The target is an acylphosphatase from a Lentisphaerota bacterium.

Target sequence: MSPKNNVRREVYFSGQVQGVGFRYTVMRLAANREVTGFVRNLPDGRVQMIAEGASGEIDRLLDGIRDAMGGYVQDEETTEASATGEFLTFGVR

Starting nanobody, numbered sequentially along the chain: QVQLQESGGGLVQSGGSLRLSCAASRNISELYILGWYRQAPGNQRELVASINLSGFAKYVDSVKGRFTISRDIAENTVYLQMNSLNPEDTAVYYCKGIGLEGYEVYEYWGKGTQVTVSS

Computed backbone of the complex, before any changes:
Amino acid sequence: MSPKNNVRREVYFSGQVQGVGFRYTVMRLAANREVTGFVRNLPDGRVQMIAEGASGEIDRLLDGIRDAMGGYVQDEETTEASATGEFLTFGVR
Amino acid sequence: QVQLQESGGGLVQSGGSLRLSCAASRNISELYILGWYRQAPGNQRELVASINLSGFAKYVDSVKGRFTISRDIAENTVYLQMNSLNPEDTAVYYCKGIGLEGYEVYEYWGKGTQVTVSS
């Protein structure tokens, strides 16, 4: 995929997703992918992930998250836009 | 107890080059060195370059084409090759590592190495 086709995905995970190593798991998986962005806990109990990169790289990251933590997730909401290029790392906030 | 150690800083003329190195004080498989930040006086510390475990590198625009980040997997060492330096690159350069322990993510910083570019 070309850099011109990079996307931004904003993903919200609902369920028993805080306090179970969710952010740690996302960070481990993202460290081996060509994605940037961050993952954080929200005050409402959800986990937010913002990921930028090629659509296929983000898909594989999400597949890994579902494989590892899917038993804790009740719902995923996703919004997609063009990548902003604002992130130079993938971090935990 | 993990410590990151930077080296390679110094005084250099505009247009010159320096190579920074960052290594952990021990071989610790749960720590990866993620990249380089810099802080000039009066400014916030800013990311300069990053490299993930697969070698995927990103750079802030002001250093693209001049700086190259790389990783030596065997030595768990990350380098920053800085070419075509200008006075605006003057800063303390810090490396950052990420420790993944239990359910927690920890950030580790080196002590910093001064880079000074004279005109």
């Amino acid at each position: 995929m070309s850099p011109k086709n990079n996307v931004r995905r904003e993903v919200y995970f609902s369920g028993q997703v805080q306090g179970v190593g969710f952010r740690y798991t996302v960070m481990r998986l993202a460290a081996n992918r060509e994605v940037t962005g961050f993952v954080r806990n929200l005050p409402d109990g959800r986990v937010q992930m913002i990921a930028e990169g090629a659509s296929g790289e983000i898909d594989r990251l999400l597949d890994g998250i579902r494989d590892a933590m899917g038993g804790y997730v009740q719902d995923e909401e996703t919004t997609e836009a063009s990548a902003t290029g604002e992130f130079l790392t993938f971090g935990v906030r | 107890q993990v410590q990151l150690q930077e080296s390679g800083g110094g005084l250099v003329q505009s247009g010159g080059s320096l190579r920074l190195s960052c290594a952990a004080s021990r071989n610790i498989s749960e720590l990866y060195i993620l990249g380089w930040y810099r802080q000039a006086p009066g400014n916030q510390r800013e990311l300069v370059a990053s490299i993930n475990l697969s070698g995927f590198a990103k750079y802030v625009d002001s250093v693209k084409g001049r700086f190259t980040i790389s990783r030596d997997i065997a030595e768990n060492t990350v380098y920053l090759q800085m070419n075509s330096l200008n006075p605006e690159d003057t800063a303390v350069y810090y490396c950052k590592g990420i420790g993944l322990e239990g359910y927690e993510v920890y950030e580790y910083w080196g002590k910093g190495t001064q880079v000074t570019v004279s005109s």

All structures and binding effects here come from modelling, and none has been tested experimentally.

The first mutant is N52→I. In the nanobody's CDR2 loop, N52 hydrogen-bonds to the backbone of target A31 and R33, where a helix ends, and rests against A31. The mutation is predicted to diminish binding sharply. No reliable complex emerges, probably because isoleucine has no polar group to offer that backbone.

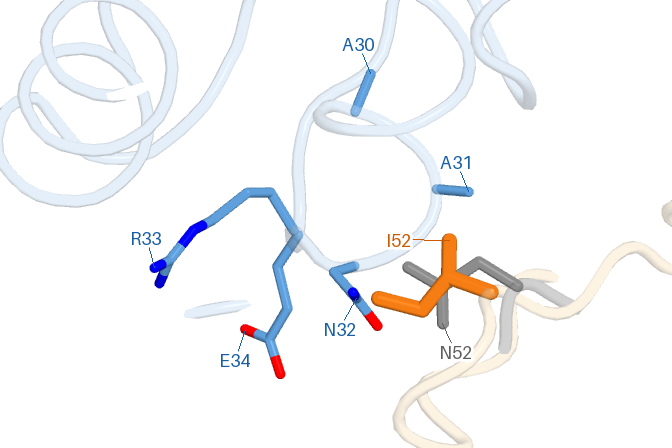
N52→I near target A31, N32 and R33, with the old side chain gray, the new one orange and the target blue. Throughout, dashed lines are the polar contacts of just the one model drawn; the discussion ignores those that don't recur across predictions.

Next door, L53→I changes a leucine that touches target A31 and N32 and makes a backbone-to-backbone hydrogen bond with A31. The modelled interaction gets weaker. Isoleucine keeps its ties to A31 but misses N32, while the binder's L34 loses target T89 and its V105 loses target Y24. Branching close to the backbone may fit poorly here.

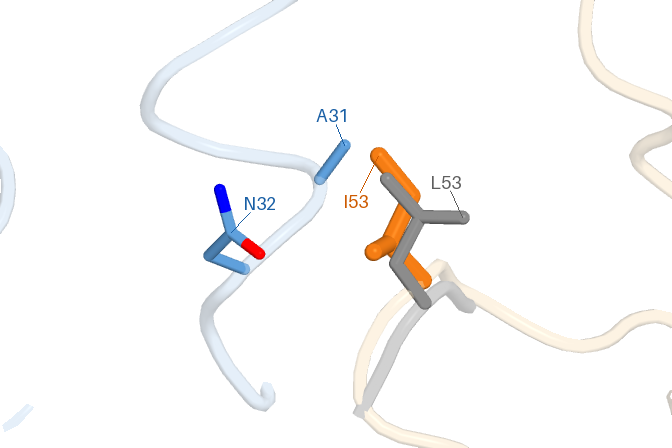
L53→I beside target A31 and N32.

F56→H replaces a CDR2 phenylalanine that lies against E34 in a target loop. This is computed to be highly unfavorable, leaving no dependable binding arrangement. The smaller, more polar ring may be a poor cover for the nonpolar part of that glutamate.

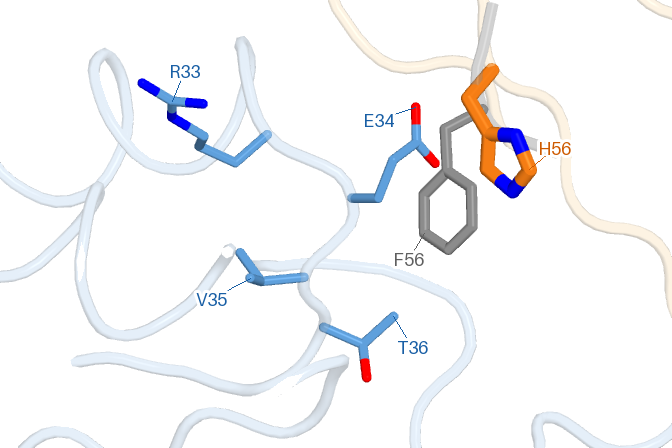
F56→H with target residues R33 to T36.

In CDR1, L34→M alters a leucine that contacts target T89. The modelled interface improves, and this mutant becomes the parent sequence. Methionine itself makes no lasting target contact, but the binder's I33 picks up target A31 and F90. Binder S54 trades its hydrogen bond to target N32 for packing, while I98 and V105 lose target M27 and Y24, respectively. The benefit seems indirect, perhaps because flexible methionine lets CDR1 settle differently.

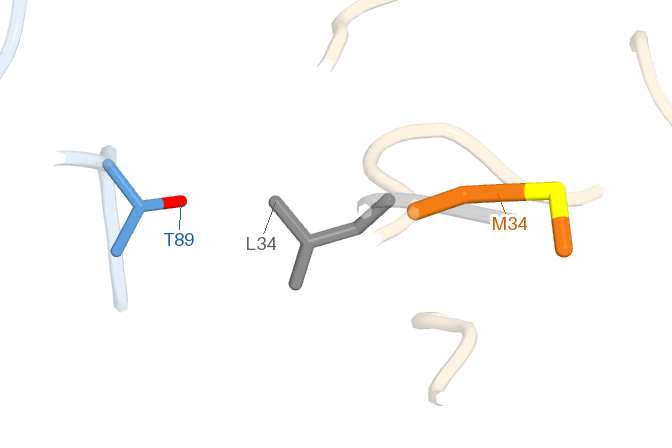
L34→M near target T89.

I33→R/S54→K/Y59→H/L100→M spans the three CDR loops. In the parent sequence, I33 touches target M27, A31 and F90, S54 meets N32, Y59 grazes L88, and L100 sits against Y24, M27 and R28. The combination is predicted to be very harmful, and no convincing complex forms. Putting a charged arginine into a nonpolar patch is a plausible cause, though no mutation can be singled out.

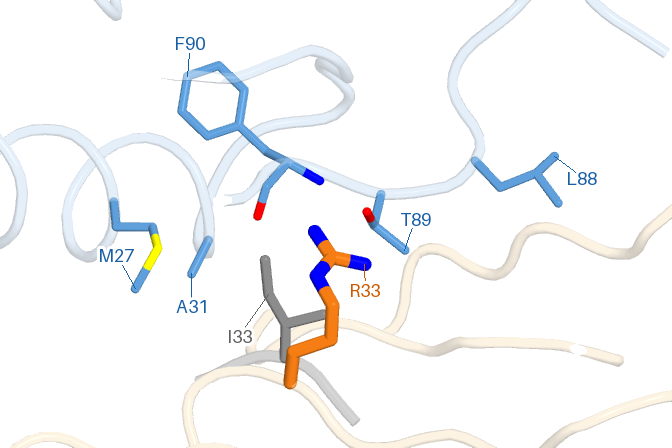
I33→R with target M27, A31, T89 and F90.

Y32→F removes the hydroxyl from a CDR1 tyrosine that now leans on target R28 and A31. The modelled interface deteriorates. Phenylalanine touches the same residues, although binder I33 slips off target A31. The contacts do little to explain why the hydroxyl matters.

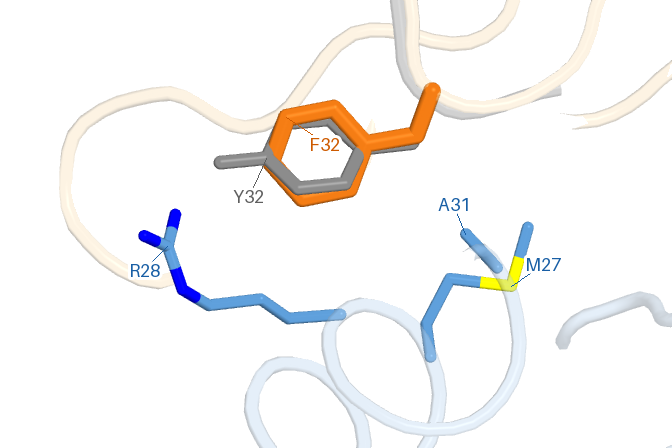
Y32→F against target M27, R28 and A31.

N52→V returns to the asparagine bonded to the backbone of target A31 and R33. The modelled interaction gets much weaker, with no trustworthy placement of the nanobody. Valine is close to asparagine in size, which suggests that filling the space cannot replace the hydrogen bonds.

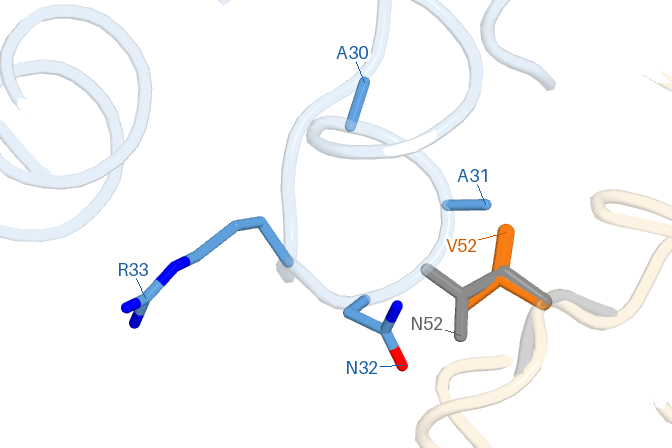
N52→V laid onto the parent's pose, near target A30 to R33.

N52→H puts a polar ring in place of that same backbone-binding amide. It is predicted to be severely harmful, and the model cannot settle on a complex. Histidine can form hydrogen bonds, so the site apparently needs asparagine's particular reach and shape as well as its polarity.

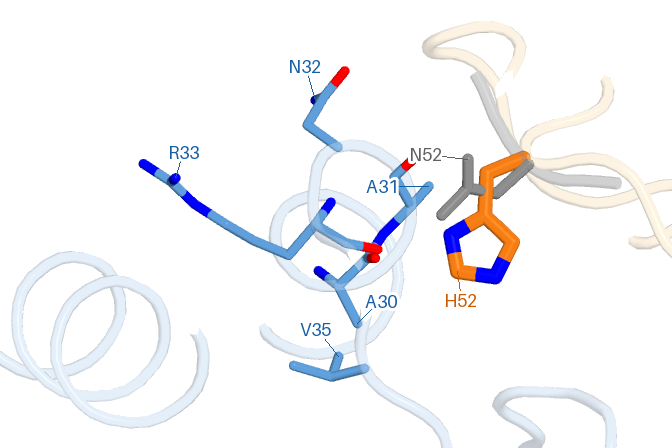
N52→H beside target A30 to R33 and V35.

With F56→N, the binder gives up a ring that touches both E34 and V35 of the target in the current parent sequence. Binding is predicted to fall steeply, and no credible arrangement appears. Like histidine, asparagine probably offers too little nonpolar surface for this loop.

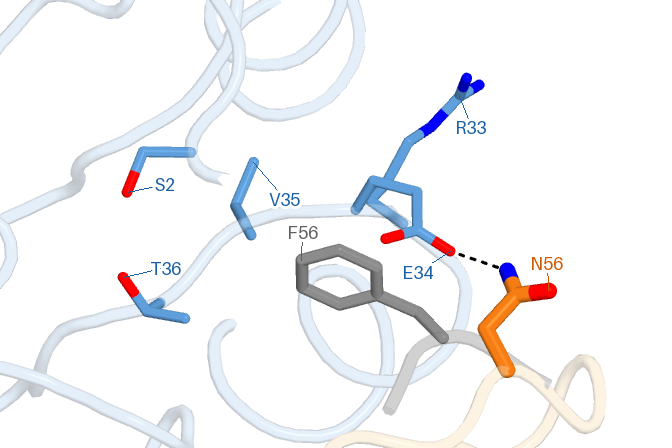
F56→N near target R33 to T36.

L53→E/L100→G/Y103→F/E104→Q combines changes in CDR2 and CDR3. Beforehand, L53 holds target A31 and N32, L100 covers Y24, M27 and R28, Y103 meets G21 and Y24, and E104 only brushes Y24. The set is computed to be strongly unfavorable and yields no reliable complex. Glycine strips a hydrophobic side chain from the target helix and may loosen CDR3, but the other mutations could share the blame.

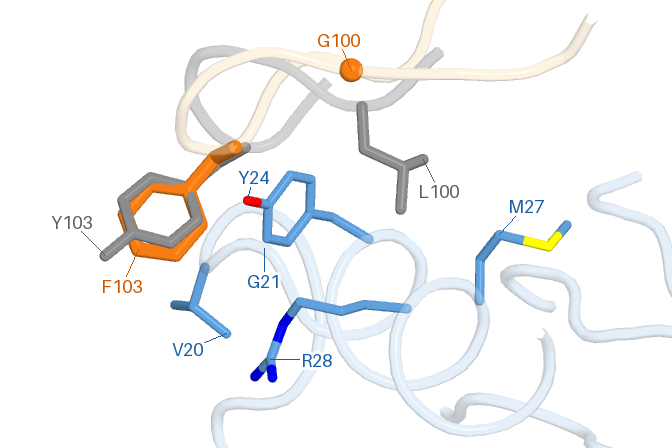
L100→G and Y103→F laid onto the parent's pose, with target G21, Y24, M27 and R28.

E104→V changes only the CDR3 glutamate that skims target Y24. It is predicted to diminish binding. Valine finds no steady partner, and although binder Y103 gains target V20, binder I33 loses target A31 and F90. An exposed site may simply prefer a polar residue, or valine may shift the loop.

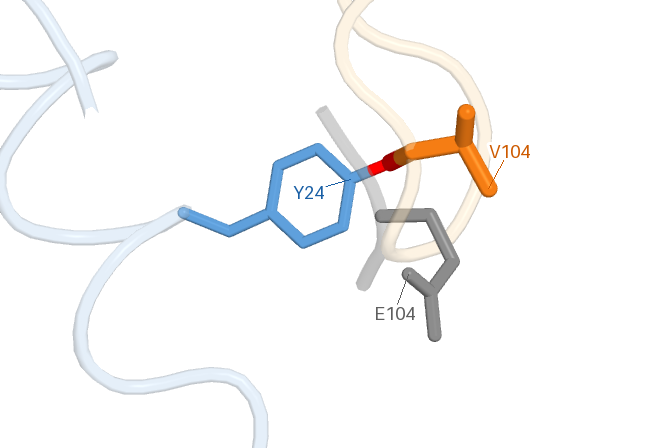
E104→V near target Y24.

F56→R swaps the ring lying on target E34 and V35 for a long, positive side chain. The modelled interface deteriorates badly, to the point that no arrangement is dependable. Pairing with the target's glutamate looks attractive on paper, but the mutants at this position together suggest that hydrophobic packing matters more.

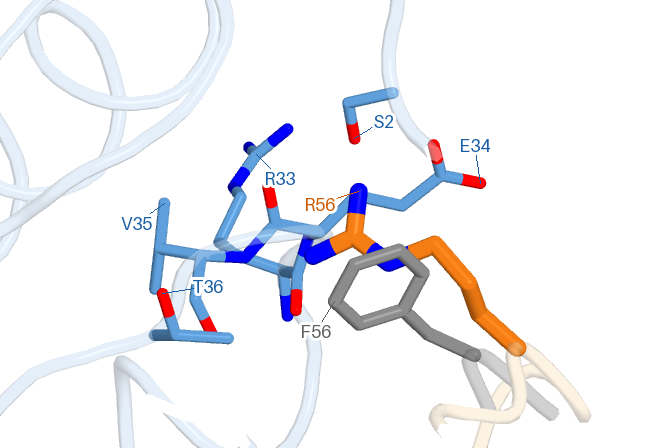
F56→R laid onto the parent's pose, near target R33 to T36.

Y32→L revisits the CDR1 tyrosine resting on target R28 and A31. The mutation is predicted to boost binding and joins M34 in the parent sequence. Leucine contacts target M27 and A31, and binder I98 regains M27. Meanwhile, binder I33 lets go of target A31, L100 of M27, and Y103 of G21. Since phenylalanine did not help, the gain probably comes from a compact shape that suits this helix face, more than from hydrophobicity alone.

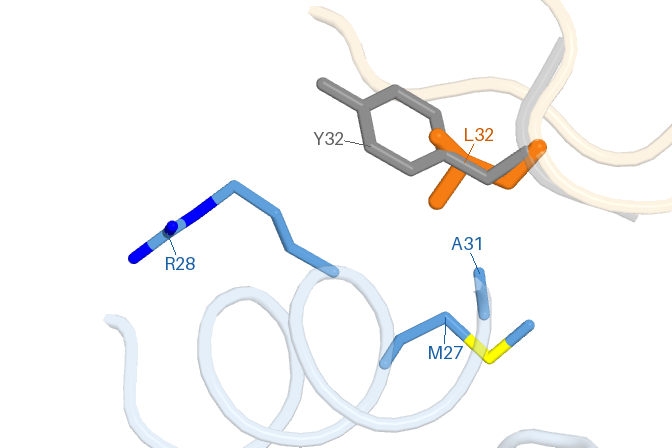
Y32→L against target M27, R28 and A31.

V105→I enlarges a CDR3 valine that touches target V92. The change is predicted to be harmless but no real help, so the parent sequence keeps valine. Isoleucine reaches target Y24 as well as V92, a sign that an added contact need not bring added strength.

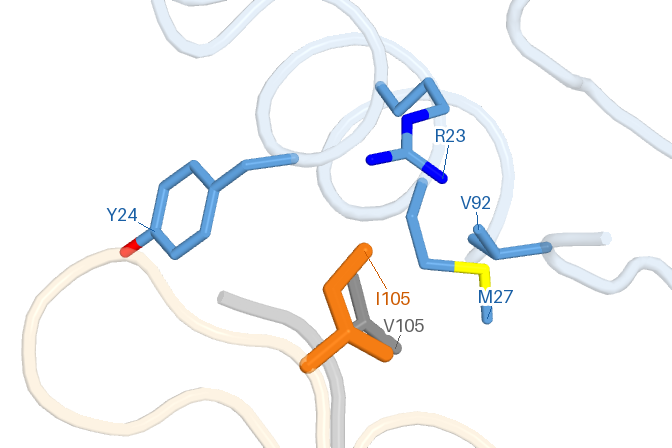
V105→I among target R23, Y24, M27 and V92.

L53→Q/A57→T/I98→T/Y103→N brings small or polar side chains into CDR2 and CDR3. In the parent sequence, L53 touches target A31 and N32, A57 has no stable target contact, I98 meets M27, and Y103 lies on Y24. The modelled interaction gets stronger, and the whole set is carried forward.

Binder Q53 keeps the backbone bond to target A31 and both packs against and hydrogen-bonds to N32. Binder T57 stays clear of the target, T98 only grazes M27, and N103 still meets Y24. Elsewhere, the backbone of binder G102 bonds to target R28, L100 recovers M27, I33 moves from M27 and F90 to T89, and V105 leaves V92. The new hydrogen bonds may explain the gain, but no single mutation can take the credit.

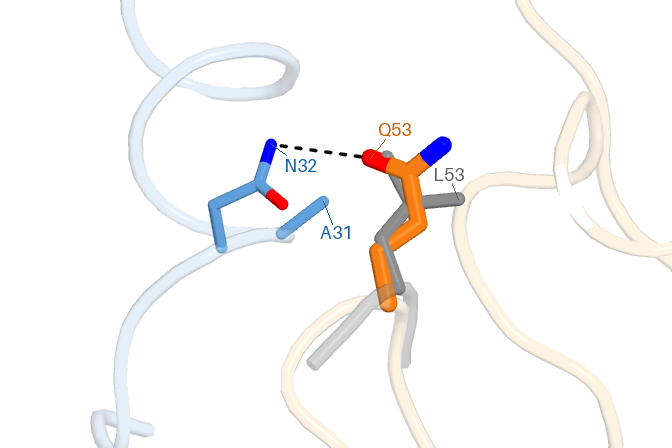
L53→Q beside target A31 and N32.

S54→Y places a large ring where a small CDR2 serine sits against target N32. This is computed to be very unfavorable, with no convincing complex. Tyrosine likely crowds the turn that fits around the end of the target helix.

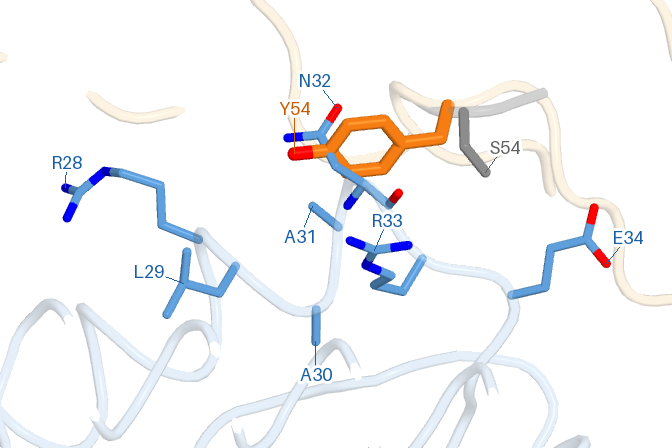
S54→Y laid onto the parent's pose, with target R28 to E34.

The best design overall carries Y32→L/L34→M/L53→Q/A57→T/I98→T/Y103→N. It is predicted to bind far better than the starting nanobody, and its interface is modelled with confidence.

Final sequence: QVQLQESGGGLVQSGGSLRLSCAASRNISELLIMGWYRQAPGNQRELVASINQSGFTKYVDSVKGRFTISRDIAENTVYLQMNSLNPEDTAVYYCKGTGLEGNEVYEYWGKGTQVTVSS

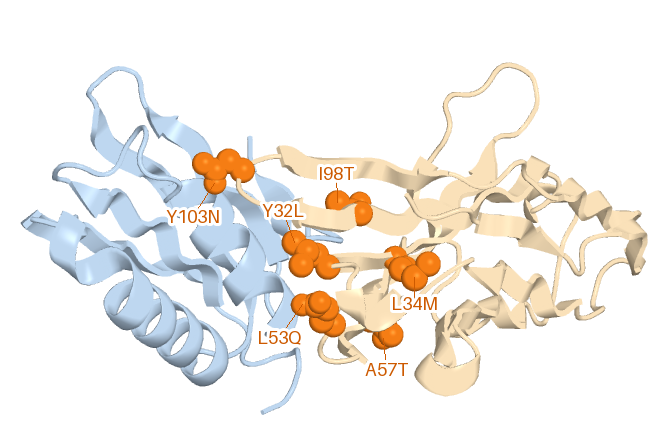
The final complex, with the target pale blue, the binder pale orange and the side chains that differ from the start as orange spheres.

For this target, the predictions favor a close fit by CDR2 around the end of the helix. That means asparagine at binder position 52 to bond with the backbone of target A31 and R33, a small residue at 54, and phenylalanine at 56 against target E34 and V35. Glutamine at 53 suits target N32, though it was tried only alongside other mutations. Binder S50, L47 and K58 hold target L88 throughout the comparison of starting and final designs, but were never varied.

Along the helix face, the models favor leucine at binder position 32 against target M27 and A31, supported by methionine at 34. They also keep leucine at 100 over target Y24, M27 and R28, and accept valine or isoleucine at 105. The changes they discourage are replacing the binder's N52, making 56 polar or charged, adding bulk at 54, and using phenylalanine at 32, isoleucine at 53 or valine at 104.